Design review: a minibinder for a Kocuria polyketide cyclase

The target is a polyketide cyclase from Kocuria.

Target sequence: MTAQPTGRLDPAGHLVLSRTLPAPLEELWAAVTDPGRLGRWYGTWSGDPSSGRVGVLMTAEGADRPEPVLLRRCAPPRHLAVTLGTTADAWRVDLDLEDGDGTTVVRLTHRYPAAGDLDSVGPGWEYYLDRMVAAESGRDPDELDFARDYHPAMAQYYRALADELHARG

Starting binder: GVKEEIREILERMIEKADEVLKNNPEEREIIKEELREMIEKVFSSDLKNAEVVRLYRRLSQIRGLVDKIEFDDLKELAYEVIEEL

Co-folded model of the target and the binder:
Amino acid sequence: MTAQPTGRLDPAGHLVLSRTLPAPLEELWAAVTDPGRLGRWYGTWSGDPSSGRVGVLMTAEGADRPEPVLLRRCAPPRHLAVTLGTTADAWRVDLDLEDGDGTTVVRLTHRYPAAGDLDSVGPGWEYYLDRMVAAESGRDPDELDFARDYHPAMAQYYRALADELHARG
Amino acid sequence: GVKEEIREILERMIEKADEVLKNNPEEREIIKEELREMIEKVFSSDLKNAEVVRLYRRLSQIRGLVDKIEFDDLKELAYEVIEEL
Repeated sequence: MTAQPTGRLDPAGHLVLSRTLPAPLEELWAAVTDPGRLGRWYGTWSGDPSSGRVGVLMTAEGADRPEPVLLRRCAPPRHLAVTLGTTADAWRVDLDLEDGDGTTVVRLTHRYPAAGDLDSVGPGWEYYLDRMVAAESGRDPDELDFARDYHPAMAQYYRALADELHARG
Repeated sequence: GVKEEIREILERMIEKADEVLKNNPEEREIIKEELREMIEKVFSSDLKNAEVVRLYRRLSQIRGLVDKIEFDDLKELAYEVIEEL
């Protein structure tokens, strides 16, 4: 199945992407917070979360060095807010989980993206969320091909969102 | 190859970081366009998928910092990417 872009701008100008999975809320919470589970589609993490900071090794990218991730808020099993890096303009990302009738929605919010960055950031999050769905569905996330299906394939869609965001400002 | 081109752009950017931030928006736009073009060259290369995703993410992060007047952060990230090549 060919990947399709899903990202939308919310009223505040955040980029929001969602996936719905036929799995319990607690199972998807583990998929995004357990080091072994997260490592299947994104990266493993280590360190002490109570310090407000962990190191994430981006195993999906073949990384050999952890990157810092700041934990802004964690409200199990529904909400995780992180900053991906330690620079002043590091990407701020929220994950929210909502259960429904036998399904769980995983919502990723990339806060206040620069309009000029949307055609880069959008396809990246589409790819990683599809990797999560694959891992949680018993498929191999490494079968996804970024250059074939995400960028530049989705760039025009996200440039249109960038134009929309720019017009608001 | 593409990795050598990436190294060359990042090294020039590190050298010019203060100039990009010192009231020279035309230089900032030029560097952002060079990074955009380099990102596209990564996608036309024969690099493996994991490496394409990694360079895409890292070059995108760098490009986003060009306008932020945080040249210590820009240089630090550029050095990290050079080391990862």

All structures and binding changes here are computed, not measured.

Relative to the starting design, Glu40→His/Tyr56→Gln seems to leave predicted complex formation unaffected. Position 40, in the binder's second helix, loses its hydrogen bond to target His151. In the third helix, Gln56 keeps tyrosine's contact with target Phe146 but gives up those with Asp119, Ser120 and His151, apparently at little net cost. The starting design remains the incumbent.

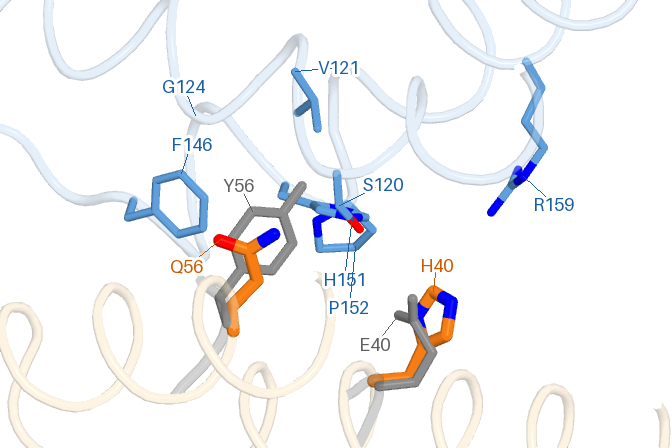
Glu40→His/Tyr56→Gln near target Ser120, Phe146 and His151, with old side chains gray, new ones orange and target residues blue. Dashes in these pictures mark polar contacts in a single prediction; some don't hold up in repeat predictions, and the text doesn't count them.

With Arg57→Asn, the binder may well bind much less avidly, the prediction indicates. Arg57, in the third helix, lies against target Trp91 and forms salt bridges with target Glu61 and Glu67. Short, neutral asparagine manages only a hydrogen bond to Glu61. Binder Arg54 takes over the salt bridges without rescuing the candidate, suggesting that a long cation is needed specifically at 57.

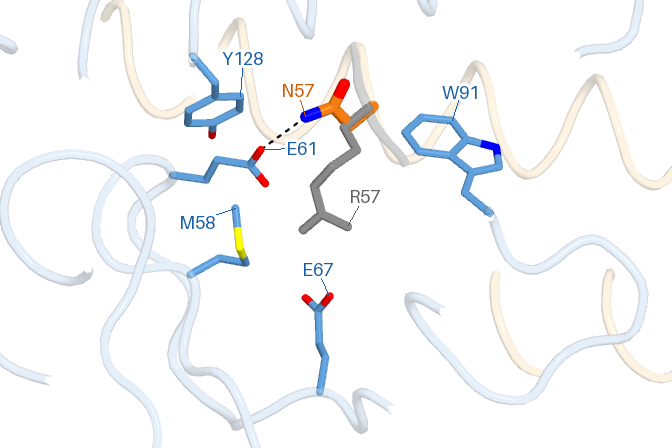
Arg57→Asn with target Glu61, Glu67 and Trp91.

Following Phe43→Leu/Asn49→Tyr, the target is expected to be bound far worse than by the incumbent. Leu43, in the second helix, preserves the contacts with target Phe146, Ala147 and His151. Bulky Tyr49, in the third, still bonds to the target's Phe146 backbone but loses asparagine's hydrogen bond to target Tyr127. That makes position 49 the likelier cause, though the mutations are tested together.

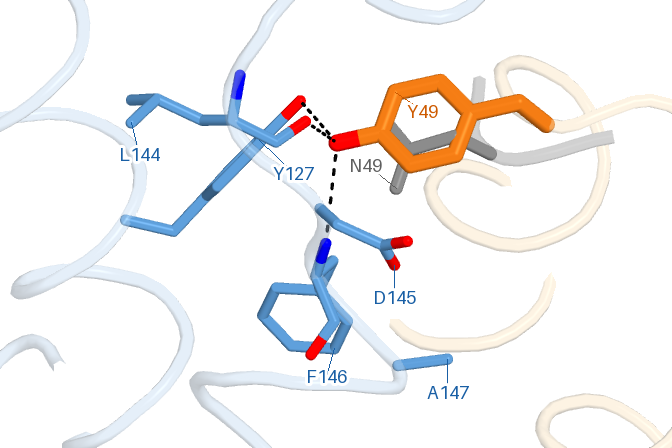
Asn49→Tyr with target Tyr127, Asp145 and Phe146.

Against the incumbent, Val52→Ile/Lys68→Trp appears to make no difference to modelled complex formation. Position 52 only grazes target Phe146 with either side chain. Trp68 rests on target Asp89, as lysine does, and also reaches Ala88. The added bulk seems to be accommodated without benefit, and neither mutation is kept.

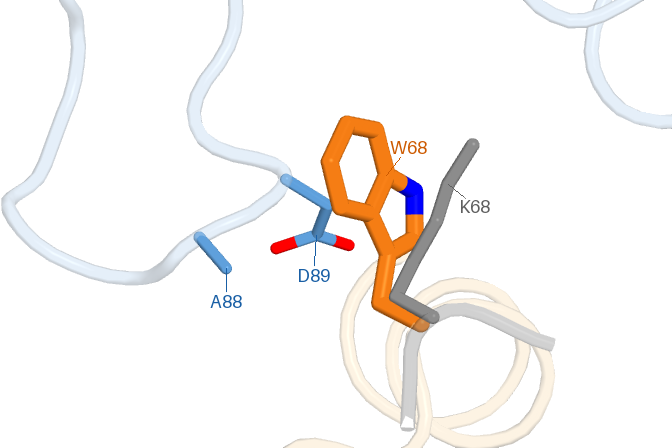
Lys68→Trp with target Ala88 and Asp89.

With Ile39→Arg/Gln61→Leu, predicted avidity for the target drops sharply. Binder position 39 has no lasting target contact in either form, and Leu61 sits against target Trp91 just as glutamine does, so the contacts do not explain the loss. A charge at 39 might disturb the binder's own packing, or its position 61 might prefer a polar group.

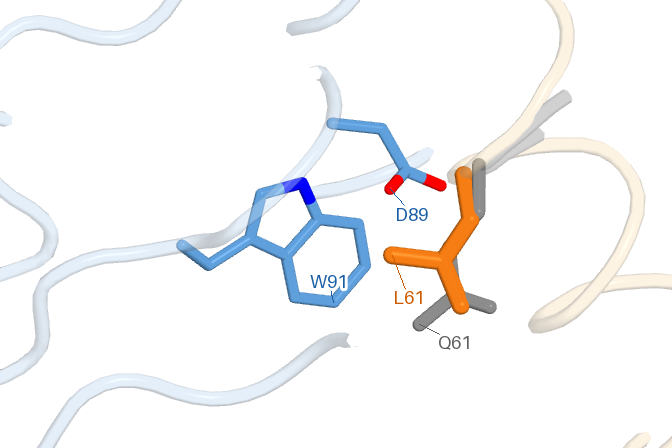
Gln61→Leu with target Asp89 and Trp91.

Following Tyr56→Phe, the target is predicted to be bound better, and this candidate becomes the incumbent. The ring still nestles against target Ser120, Phe146 and His151, while the hydrogen bonds to the Asp119 and Ser120 backbone disappear. Perhaps those bonds do not repay the cost of taking the hydroxyl out of water. Elsewhere, binder Lys68 gains a salt bridge to target Asp117, and binder Glu40 lets go of His151.

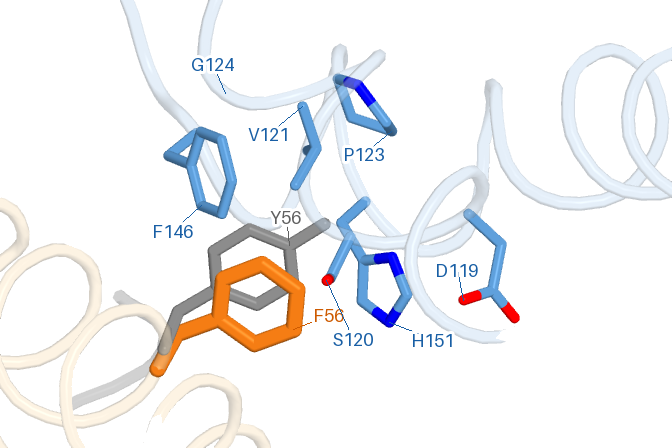
Tyr56→Phe with target Asp119, Ser120, Phe146 and His151.

Relative to the new incumbent, Val53→Ile/Phe56→Tyr seems to strongly disfavor the predicted complex. Binder Val53 fits among target Glu61, Tyr127, Tyr128 and Phe146, and the larger isoleucine loses Tyr128. Restoring the hydroxyl at 56 undoes the previous gain, but the size of the drop hints that position 53 is also short of room.

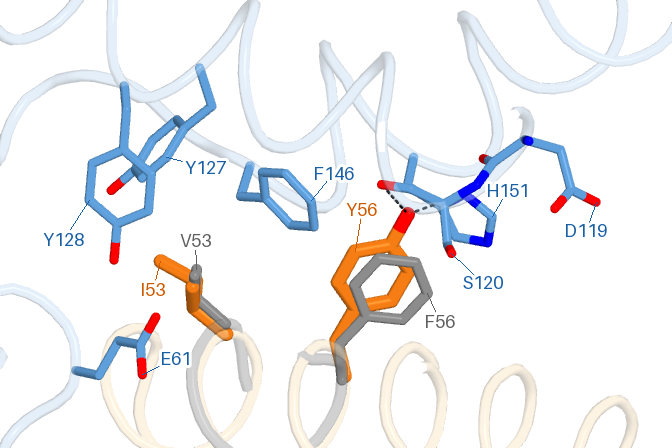
Val53→Ile/Phe56→Tyr with target Ser120, Tyr127, Tyr128 and Phe146.

With Gly64→Asn/Asp73→Ser, the binder may well bind just as before in the model. Asn64 merely brushes target Asp89 and Asp117. Ser73, in the fourth helix, stays against target Thr87 but drops aspartate's hydrogen bond to the Ala88 backbone. That bond looks dispensable, and the incumbent stands.

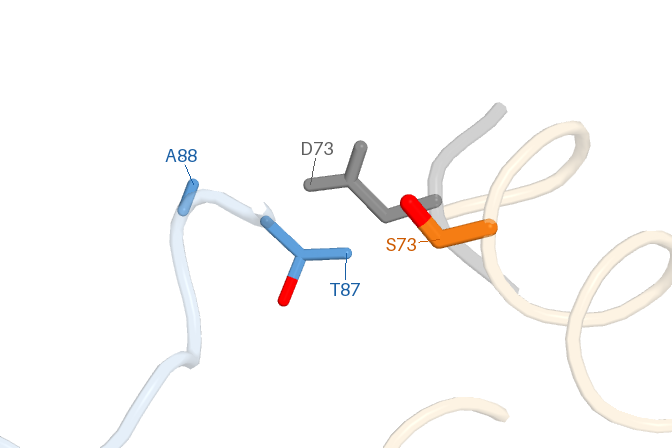
Asp73→Ser with target Thr87 and Ala88.

Following Asn49→Gly/Arg58→Asn, the target is expected to be bound far worse. Gly49 cannot make the hydrogen bonds to target Tyr127 and the Phe146 backbone, and Asn58 forfeits a salt bridge with target Glu67. Either could matter, but both tyrosine and glycine at 49 have now accompanied a lost Tyr127 bond and a large decline.

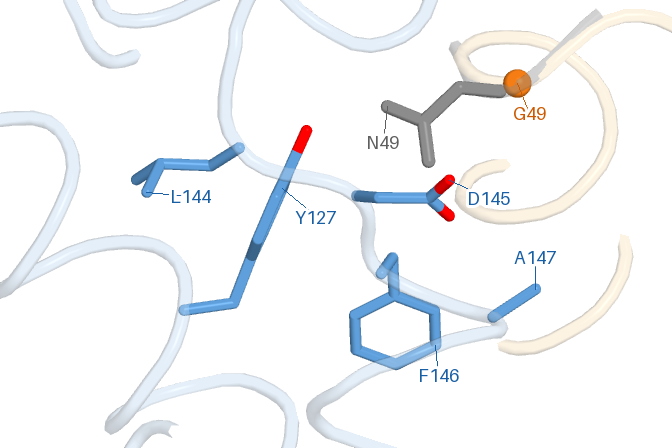
Asn49→Gly with target Tyr127, Leu144 and Phe146.

Compared with the incumbent, Phe43→Leu/Arg54→Ala seems to favor predicted complex formation, and both mutations are carried forward. Leu43 covers the same target patch of Phe146, Ala147 and His151. Ala54 still touches target Glu61, without arginine's hydrogen bond to its backbone, and binder Asn49 gains a bond to the target's Leu144 backbone. Credit cannot be divided, but leucine's presence here further implicates Tyr49 in the earlier loss.

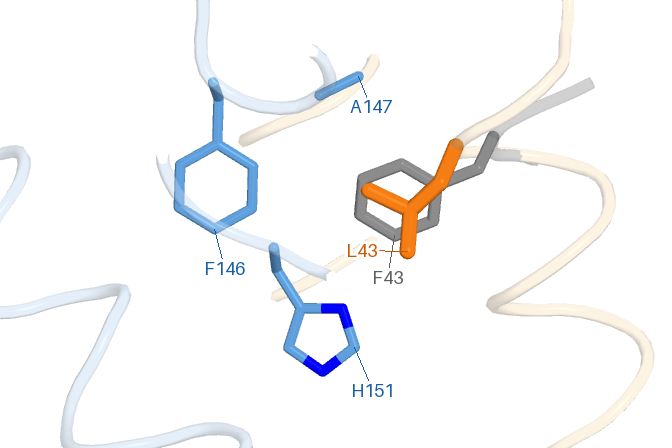
Phe43→Leu with target Phe146, Ala147 and His151.

With Ala50→Lys/Ala54→Arg, the binder is predicted to bind about as avidly as the incumbent, which stays. Both positions already touch target Glu61. Lys50 extends to target Ala60 and forms a salt bridge with Asp142, while binder Lys68 loses one with target Asp89. The added positive charge brings no evident net benefit.

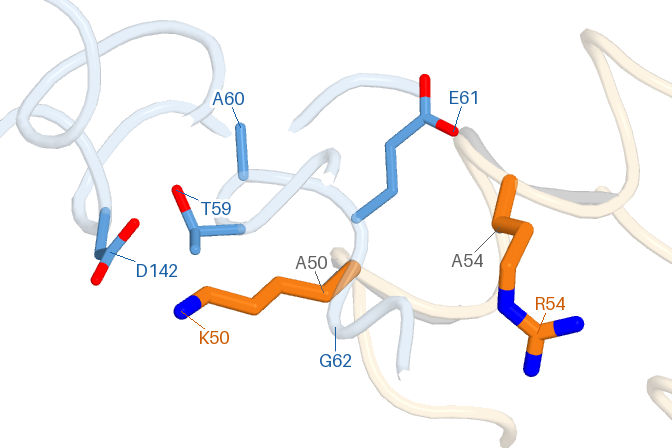
Ala50→Lys/Ala54→Arg with target Ala60, Glu61 and Asp142.

Following Asp67→Arg, the target is expected to be bound far worse, and the binder can no longer be placed reliably. Binder Asp67 makes no consistent target contact, so no lost interaction accounts for this. Although target Asp89 and Asp117 are nearby, arginine may crowd the interface or upset the binder's own charge pairing.

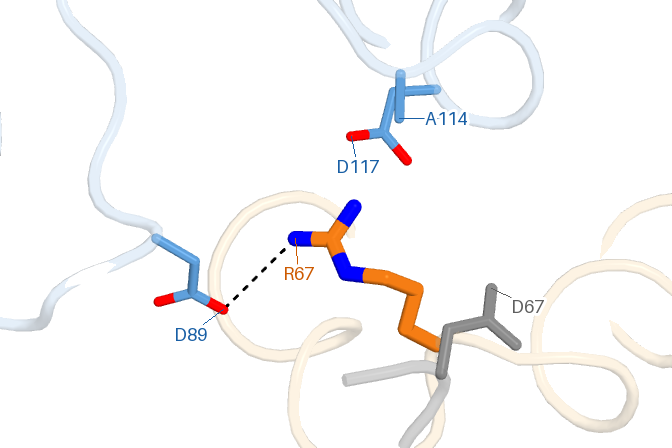
Asp67→Arg with target Asp89, Ala114 and Asp117.

Relative to the incumbent, Phe56→Glu/Glu83→Gln seems to heavily disfavor the modelled complex, leaving its geometry uncertain. The mutations remove the ring that meets target Phe146 and His151, and the fourth helix's charge that pairs with target Arg65. Since neutral glutamine was tolerated at 56 in an earlier pair, burying a carboxylate there is a plausible cause.

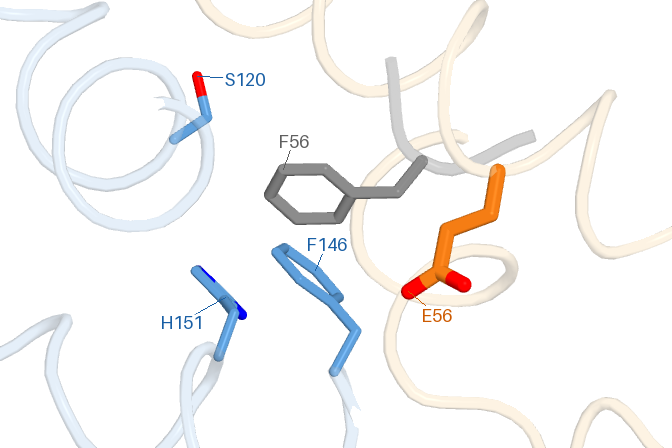
Phe56→Glu, laid onto the earlier design's pose, with target Ser120, Phe146 and His151.

With Ala50→Lys alone, the binder may well bind just as before, according to the prediction. Lysine again reaches target Ala60 and Asp142, but the salt bridge may be too exposed to water to contribute. Ala50 stays, and the earlier return to Arg54 now looks roughly neutral too.

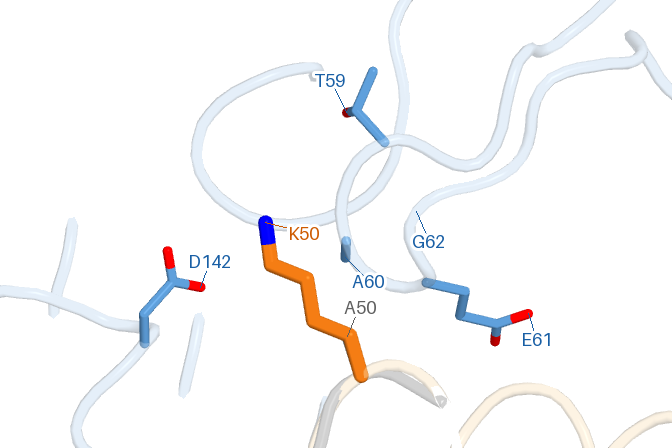
Ala50→Lys with target Ala60, Glu61 and Asp142.

Following Glu83→Met, the target is expected to be bound as well as by the incumbent, which is retained. Methionine abandons the salt bridge to target Arg65 and finds no stable replacement. That bridge appears optional, which points to Glu56 rather than Gln83 in the earlier pair.

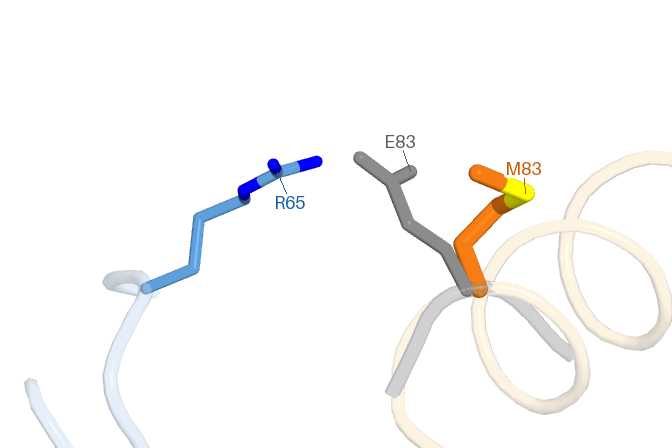
Glu83→Met with target Arg65.

Against the incumbent, Ala54→Arg/Gln61→His seems to favor predicted complex formation, and the pair is adopted. Arg54 regains its hydrogen bond to the target's Glu61 backbone. Binder Gln61 has only a glancing contact with target Trp91, whereas histidine leans on target Thr87 and hydrogen bonds to Asp89. Arg54 looked neutral before, so His61 is the likelier contributor, though it is not tested alone. Binder Arg58 loses its bridge to target Glu67, which therefore seems inessential.

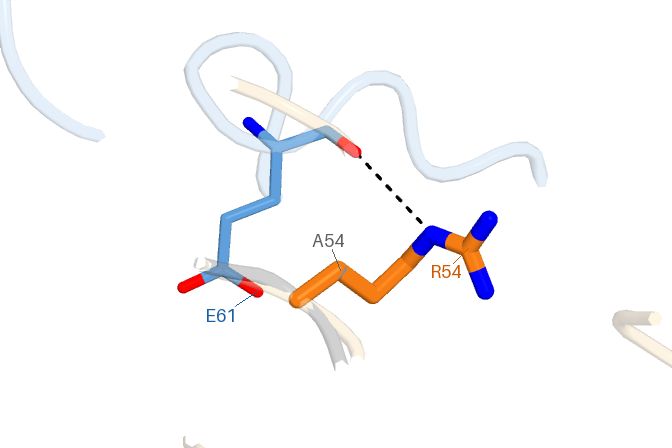
Ala54→Arg with target Glu61.

With Leu65→Asp/Glu83→Leu, the binder is predicted to bind less avidly. Binder Leu65 rests on target Asp89, and aspartate sets a like charge beside it. Binder His61 and Lys68 both lose their hold on Asp89. Leu83 gives up the bridge to target Arg65, but methionine did so harmlessly, making repulsion at Asp89 the more probable explanation.

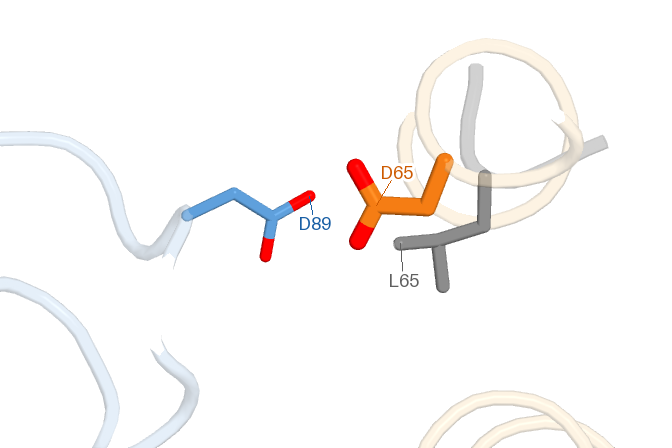
Leu65→Asp with target Asp89.

Following Ser60→Lys, the target is expected to be bound far worse, with no dependable binding arrangement. Binder Ser60 only skims target Ser120, one helical turn from Phe56. The small serine may simply fit a gap that cannot take a long, charged side chain. The incumbent is unchanged.

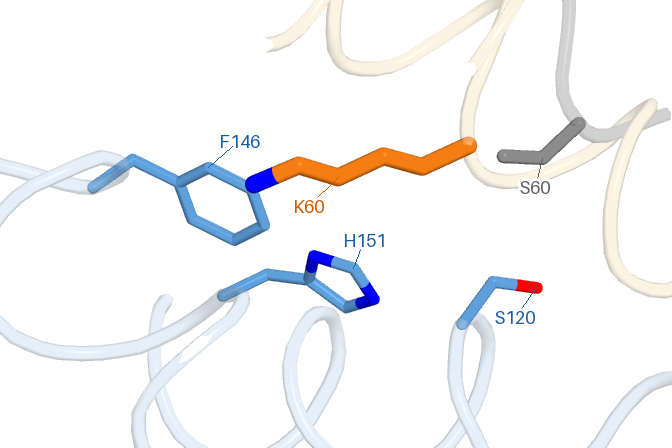
Ser60→Lys, laid onto the earlier design's pose, with target Ser120, Phe146 and His151.

The best design overall carries Phe43→Leu/Tyr56→Phe/Gln61→His, with Arg54 back as it began. It is predicted to bind far better than the starting design, through a confidently modelled interface.

Final binder: GVKEEIREILERMIEKADEVLKNNPEEREIIKEELREMIEKVLSSDLKNAEVVRLFRRLSHIRGLVDKIEFDDLKELAYEVIEEL

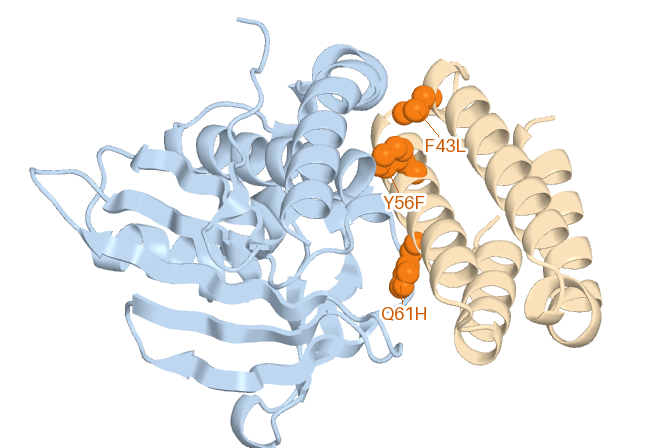
The final complex, with the target pale blue, the binder pale orange and side chains that differ from the start as orange spheres.

The predictions favor an interface carried mainly by the binder's third helix. Against the target's aromatic surface of Tyr127, Tyr128, Phe146 and His151, they favor compact Val53 and hydroxyl-free Phe56, supported by Leu43 from the second helix. Asn49 supplies hydrogen bonds to target Tyr127 and the nearby backbone, and Arg57 supplies the reach and charge for target Glu61 and Glu67. Around target Asp89, the preferred binder residues are hydrogen-bonding His61 and uncharged Leu65.

The predictions argue against shortening binder Arg57, placing lysine at 60 or arginine at 67, and, on evidence from paired mutations, replacing Asn49, enlarging Val53 or putting an acid at 56 or 65. Binder positions 50 and 83 look permissive, as salt bridges gained or lost there make little predicted difference.